Target, the flagellar secretion chaperone FliS from an Aerophobetes bacterium: MMQPDALRKYRETEVMTSSPQKLVILLYEEAIKCLDLAILKIKTGETGEGTKLLLKTQKIVAELIYSLNMDAGEISLRLYTLYEYIYRRLIEANMRKDCQIIEEVLSLLKPLKEAWIKAVEVIKDEGHN

Starting nanobody: QVQLAESGGGLVQAGGSLRLSCAASGRTFSDYNMGWFRQAPGKERDFVAGITFNGRKTYYADSVKGRFTITRDNYKNTLYLQMDSLKPEDTAVYYCKGTIFDRRRGGLKDVWGQGTLVTVSS

Co-folded model of the target and the binder:
Amino acid sequence: MMQPDALRKYRETEVMTSSPQKLVILLYEEAIKCLDLAILKIKTGETGEGTKLLLKTQKIVAELIYSLNMDAGEISLRLYTLYEYIYRRLIEANMRKDCQIIEEVLSLLKPLKEAWIKAVEVIKDEGHN
Amino acid sequence: QVQLAESGGGLVQAGGSLRLSCAASGRTFSDYNMGWFRQAPGKERDFVAGITFNGRKTYYADSVKGRFTITRDNYKNTLYLQMDSLKPEDTAVYYCKGTIFDRRRGGLKDVWGQGTLVTVSS
């Protein structure tokens, strides 16, 4: 029976074969999902679960910062500036349990995700080598 | 609000060195992530180097790695670019730029200097 080892190897292979652009989009999707759920948890009094979701989102944003390709020029410095701002706002949202700050972060992340999706679509259409 | 002014450009022979300065006026220089950009005649403006607001992380275009060094002095409100081993293809107008998130606008704000010309003769 190979299910545990086979599933682990399948997931490892899937991650290794994903494009860097798809990995960024997956990180955005997970961050947005965590923030939407954090708002729900905070509003229903489940602040412990809200805290865990905000901390997870902070880790996701930290990964986006560390994985930036700074050789991509001006866009890289702009993304760094924006991610660093988001990171600080998430810390404050968690300290204050402030859903308005979470909504602000969502309003920044959603357009960025759409821009990445469009960038990936352009690459596929042009048949980049 | 910050205003930027570059200086230190000029004519230099290939293999030579120049140091560019970008003087900032205003109280918030230390809040800005900073960069150097250049524009050669007939070309688009290209990224050269960047440095974070606290100076802890620096970034370089591949074409200048190992030859150029970006630094900042937040006490003097000045950004620097040390350019060594200059090549004719480094000839361009060099601009400093500051980037900050502006909460009033809900987005990024860029501030540009006027530029300083660097000419590298062969």

The site was mostly helical. It ran from a target loop carrying Met70, Asp71 and Gly73 along a stretch presenting Leu77, Tyr80, Thr81, Leu82 and Tyr85, with charged Glu74, Arg78 and Glu84 alongside. Numbering is sequential along each chain, without any antibody scheme. However plausible, all structures and binding effects here were computed, not measured.

The first step, G35E/D110Y, changed binder Gly35 in CDR1, which grazed target Leu77, and Asp110 in CDR3, which formed a salt bridge with target Arg78 near the like-charged Glu74. The modeled complex suggested looser binding than the start. Glu35 rested against Leu77, but Tyr110 hardly reached Arg78. Losing the salt bridge may have outweighed the added packing, and the start remained the incumbent.

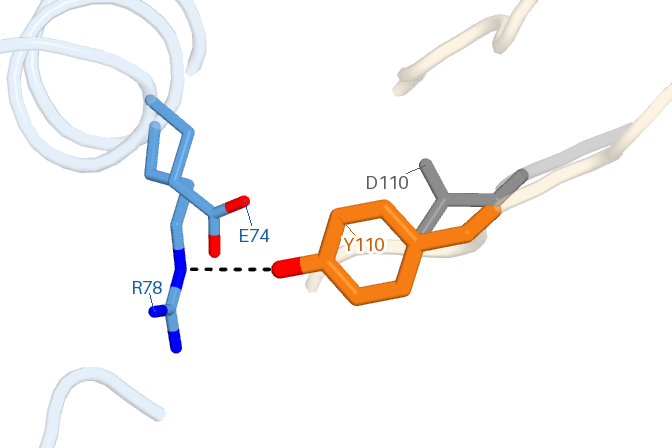
D110Y is shown with the old side chain in gray, the new one in orange, and target Glu74 and Arg78 in blue. Here and below, any dashes link polar atoms that lie close in one sampled model; the text counts only contacts that most of the models share.

T99G/F101L altered CDR3, where Thr99 lay against target Thr81 and Phe101 against target Leu82, Tyr85 and Leu108. Predicted affinity sank far below the incumbent's. No reliable pose emerged, so contacts could not explain the drop, though glycine may have made the loop too flexible.

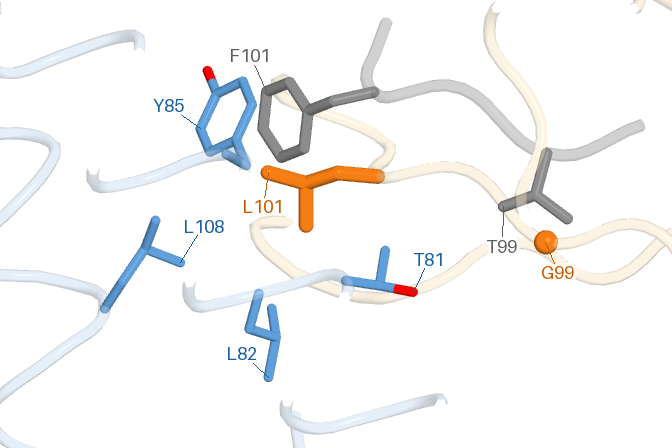
T99G/F101L is shown with target Thr81, Leu82, Tyr85 and Leu108.

N33Y/T52L replaced CDR1 Asn33, which touched target Leu77 and Tyr80 and hydrogen-bonded to Thr81, and CDR2 Thr52, which also touched Tyr80. The computed verdict was strongly detrimental. Both new side chains kept those neighbors, but the hydrogen bond vanished and binder Thr99 left Thr81. Position 33 probably suited a small polar group better than a bulky ring.

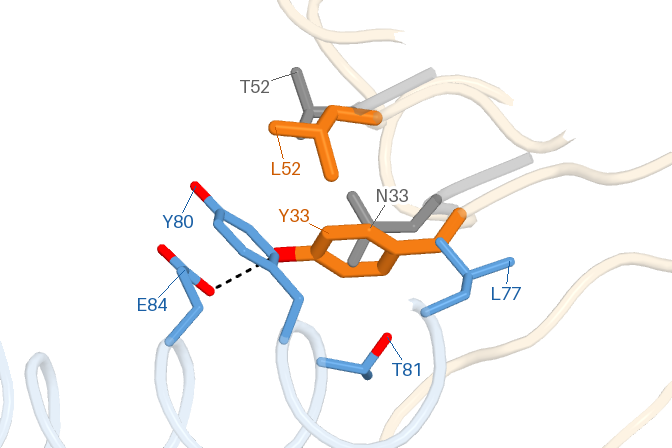
N33Y/T52L appears beside target Leu77, Tyr80, Thr81 and Glu84.

F101L/R103L changed binder Phe101, on its hydrophobic patch, and Arg103, which lay along target Tyr85 and hydrogen-bonded to it, close to target Arg89. Built from the incumbent, this variant was predicted to be much the weaker binder. It could not be placed with confidence, leaving the cause unclear; any relief of repulsion from Arg89 was apparently insufficient.

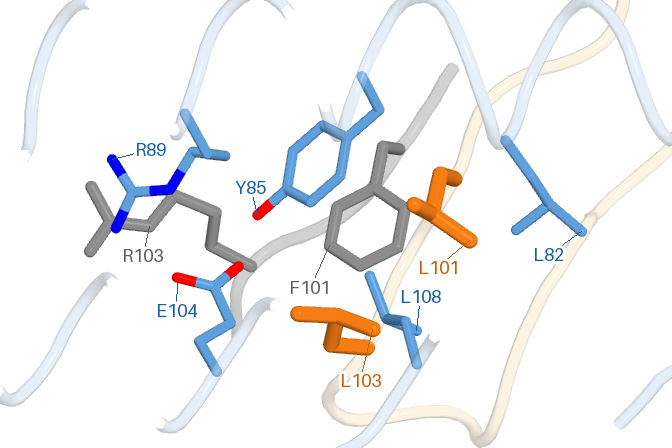
F101L/R103L is drawn with target Leu82, Tyr85, Arg89 and Leu108.

Y59V/I100P involved CDR2 Tyr59, which contacted target Met70, and CDR3 Ile100, which brushed target Thr81. Modeling suggested far looser binding than the incumbent's. The bound geometry was uncertain. Valine's shorter reach or proline's backbone constraint could have been responsible.

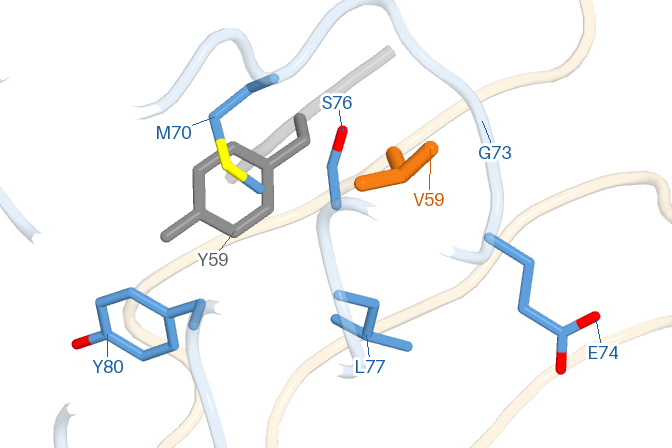
Y59V is shown near target Met70, Gly73, Ser76 and Leu77.

N33S/T52I returned to binder Asn33, the hydrogen-bond partner of target Thr81, and binder Thr52, beside target Tyr80. Predicted affinity rose above the incumbent's, and both replacements were carried forward. Ser33 gave up Tyr80 but kept the hydrogen bond and its contact with target Leu77. Binder Ile52 and Lys57 lay against Tyr80, and binder Tyr59 reached target Ser76. Binder Thr99 again left Thr81, so the retained hydrogen bond was a likelier reason for the contrast with N33Y/T52L, although neither replacement was tested alone.

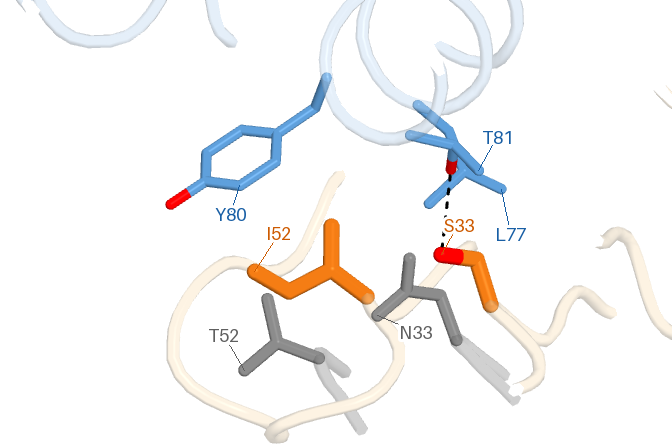
N33S/T52I appears with target Leu77, Tyr80 and Thr81.

F101M/L108R paired a change at binder Phe101, on the patch around target Leu82, with one at the binder's own Leu108, which touched target Arg78 and Thr81. The prediction was strongly detrimental relative to the new incumbent. There was no trustworthy pose to inspect, but a positive charge introduced beside Arg78 was a plausible liability.

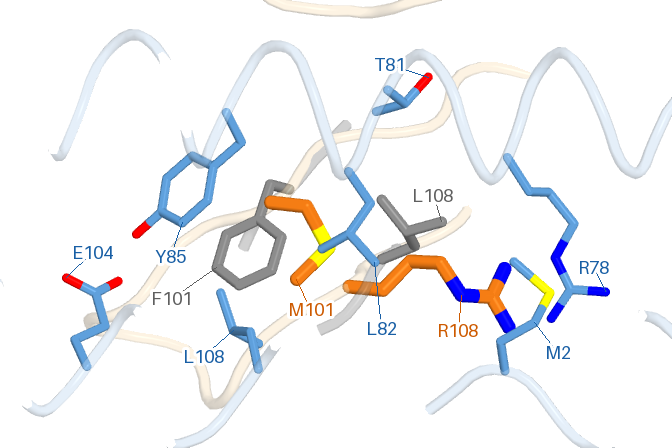
F101M/L108R is shown with target Arg78, Thr81, Leu82, Tyr85 and Leu108.

G50S/R103Y changed CDR2 Gly50, in faint contact with target Leu77, and binder Arg103, still lying along target Tyr85. This variant was expected to be a far weaker binder than the incumbent. Ser50 met Leu77 more fully, while Tyr103 only skimmed Tyr85. Crowding at the former or lost packing at the latter could have accounted for it.

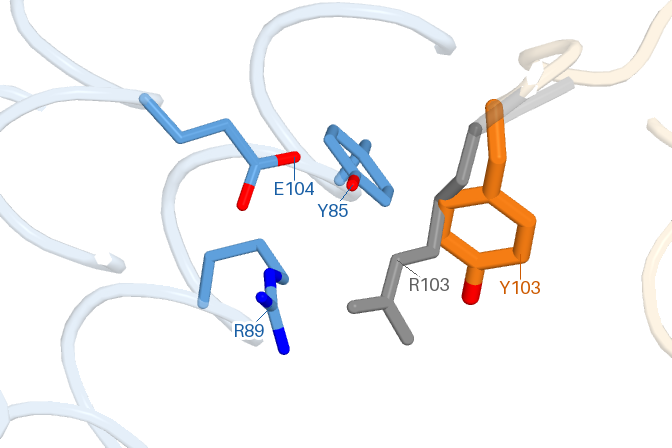
R103Y is drawn beside target Tyr85, Arg89 and Glu104.

F101W/R103Y replaced binder Phe101 and Arg103, which shared target Tyr85 as a partner. The modeled complex pointed to much looser binding. Trp101 preserved phenylalanine's contacts and added a hydrogen bond to Tyr85, but Tyr103 again made little contact. That repetition cast suspicion on R103Y without clearing the bulky tryptophan.

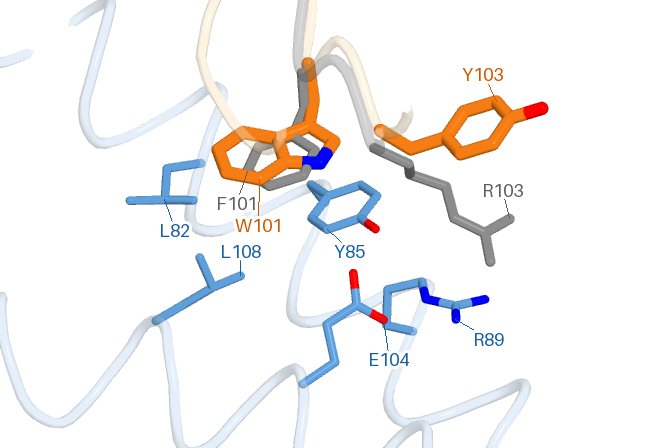
F101W/R103Y appears with target Leu82, Tyr85, Arg89 and Leu108.

G50D/F101M revisited binder Gly50, at the edge of target Leu77, and binder Phe101, against target Leu82, Tyr85 and Leu108. Computed affinity fell far below the incumbent's. Met101 retained those partners, Asp50 pressed against Leu77, and the salt bridge from binder Lys65 to target Asp71 disappeared. Putting a carboxylate against leucine was probably costly, since the charge would lose water without gaining a partner.

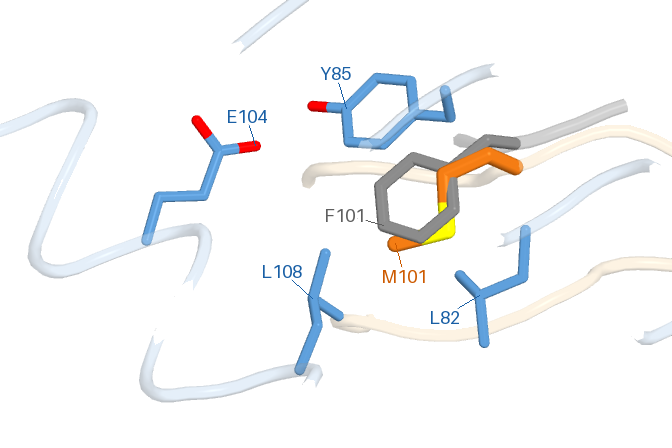
F101M is shown among target Leu82, Tyr85, Glu104 and Leu108.

F53Y/F101L changed CDR2 Phe53, which leaned on target Glu84, along with binder Phe101 on the same hydrophobic patch. The modeled effect was strongly detrimental. Tyr53 hydrogen-bonded to target Glu84 and Arg88, and binder Arg103 gained a salt bridge to target Glu104, yet Leu101 held only target Tyr85. The new polar contacts, which compete with water, may not have repaid the lost hydrophobic packing.

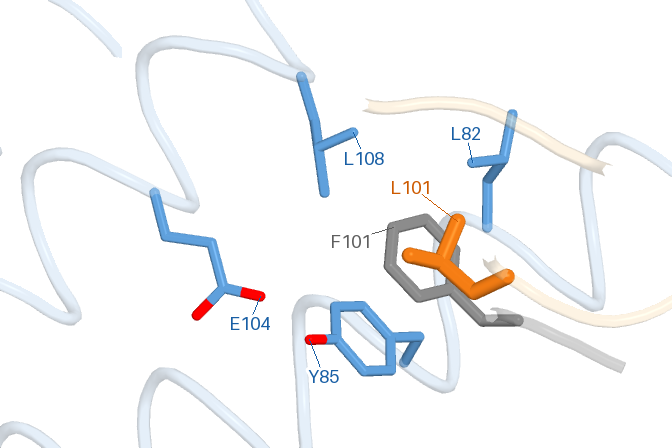
F101L is drawn with target Leu82, Tyr85, Glu104 and Leu108.

F53M/Y59F stayed within CDR2, where Phe53 touched target Glu84 and Tyr59 now touched target Met70, Gly73, Ser76 and Leu77. This variant was predicted to be the stronger binder and became the incumbent. Met53 stayed on Glu84, and Phe59 kept all its partners except Gly73. The contacts did not explain the gain, though a flexible side chain at 53 or one less hydroxyl to bury at 59 might have helped.

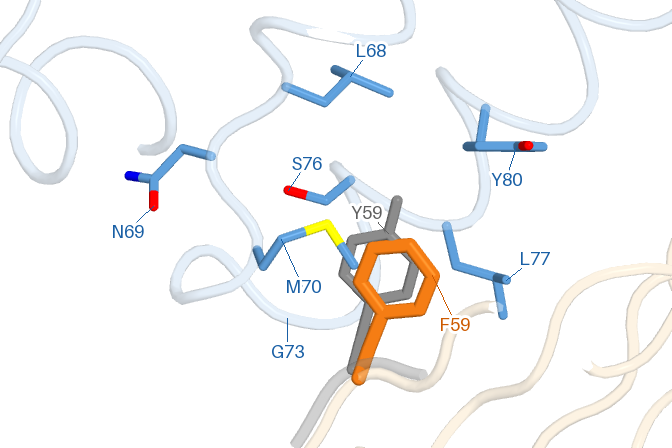
Y59F appears beside target Met70, Gly73, Ser76 and Leu77.

I51V/I52T trimmed binder Ile51, which scarcely reached target Leu77, and restored the original residue at 52, against target Tyr80. The model suggested essentially unchanged binding, so the incumbent stayed. Both contacts persisted, and binder Met53 additionally met target Thr81. Isoleucine at 52 thus seemed dispensable, hinting that Ser33 had mattered more in the earlier gain.

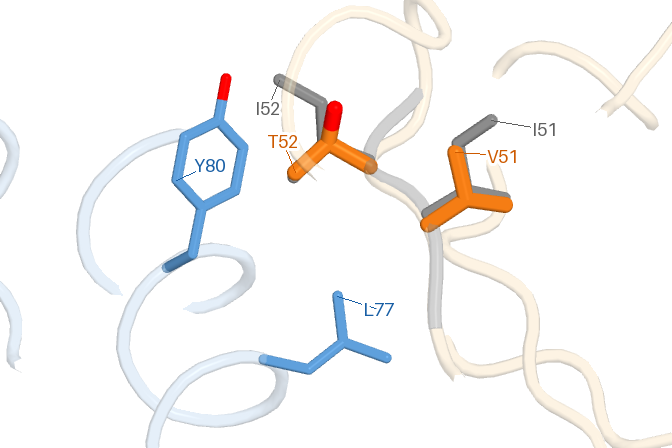
I51V/I52T is shown with target Leu77 and Tyr80.

I52V/F101V shortened binder Ile52, on target Tyr80, and binder Phe101, on target Leu82, Tyr85 and Leu108. Predicted affinity stayed about level, and the incumbent was retained. Val52 still met Tyr80, while Val101 kept Leu82 and Tyr85 but lost Leu108. An aromatic ring at 101 therefore appeared unnecessary in this background, and the earlier losses could not simply be blamed on removing it.

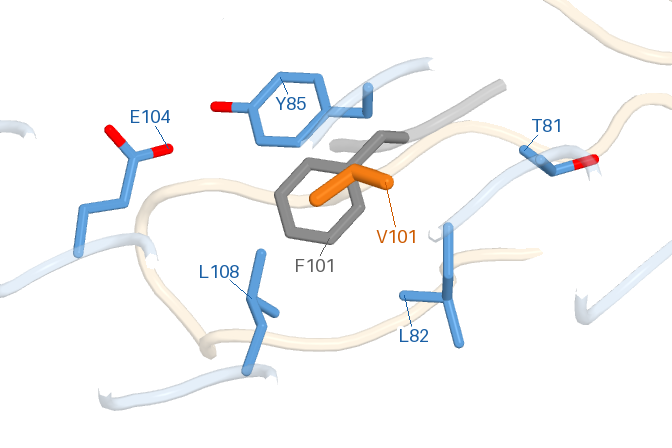
F101V is drawn among target Thr81, Leu82, Tyr85 and Leu108.

I52T/F59Y reverted binder Ile52, beside target Tyr80, and binder Phe59, beside target Met70, Ser76 and Leu77. The computed verdict was inconsequential, and the incumbent stood. Thr52 and Tyr59 kept those contacts, although binder Lys57 slipped off Met70. This pointed indirectly to Ser33 and Met53 as the more useful members of their pairs.

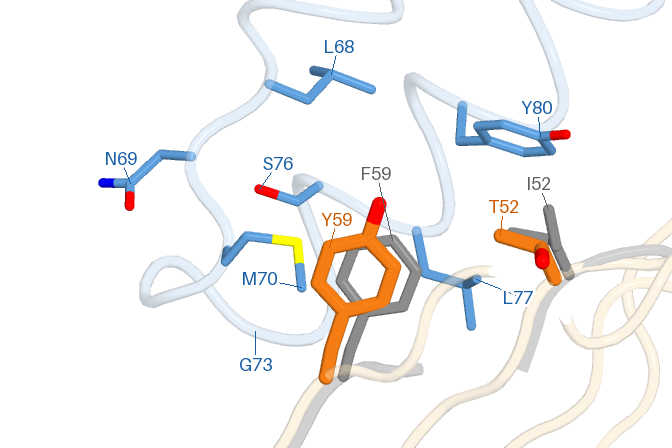
I52T/F59Y appears with target Met70, Ser76, Leu77 and Tyr80.

The best design overall carried N33S/T52I/F53M/Y59F, had a confidently modeled interface, and was predicted to bind far better than the start: QVQLAESGGGLVQAGGSLRLSCAASGRTFSDYSMGWFRQAPGKERDFVAGIIMNGRKTFYADSVKGRFTITRDNYKNTLYLQMDSLKPEDTAVYYCKGTIFDRRRGGLKDVWGQGTLVTVSS

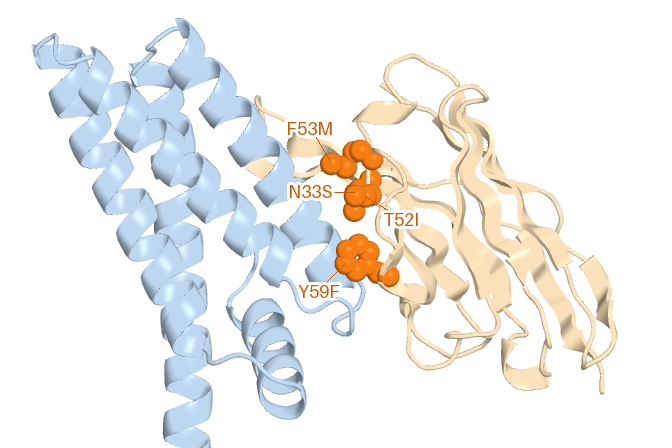
The whole final complex is shown with the target in pale blue, the binder in pale orange, and side chains that differ from the start as orange spheres.

For this face of FliS, the predictions favored a small hydrogen-bonding side chain at binder position 33, facing target Thr81, surrounded by largely nonpolar packing. That meant a beta-branched residue at 52 against target Tyr80, methionine at 53 against target Glu84, and phenylalanine or tyrosine at 59 over target Met70, Ser76 and Leu77. In CDR3, they favored phenylalanine or valine at 101 touching both target Leu82 and Tyr85, Arg103 along that same tyrosine, and binder Leu108 against target Arg78, Thr81 and Leu82. Framework Phe37 and Phe47 covered the area around target Glu74, while binder Lys65, Lys97 and Asp110 formed salt bridges with target Asp71, Glu74 and Arg78, respectively.

The predictions disfavored designs with tyrosine at binder position 33, serine or aspartate at 50, leucine at 101, arginine at 108, glycine at 99 or proline at 100, as well as those that gave up Arg103 or Asp110. Because every replacement came with a partner, each of these cautions remained an inference from pairs.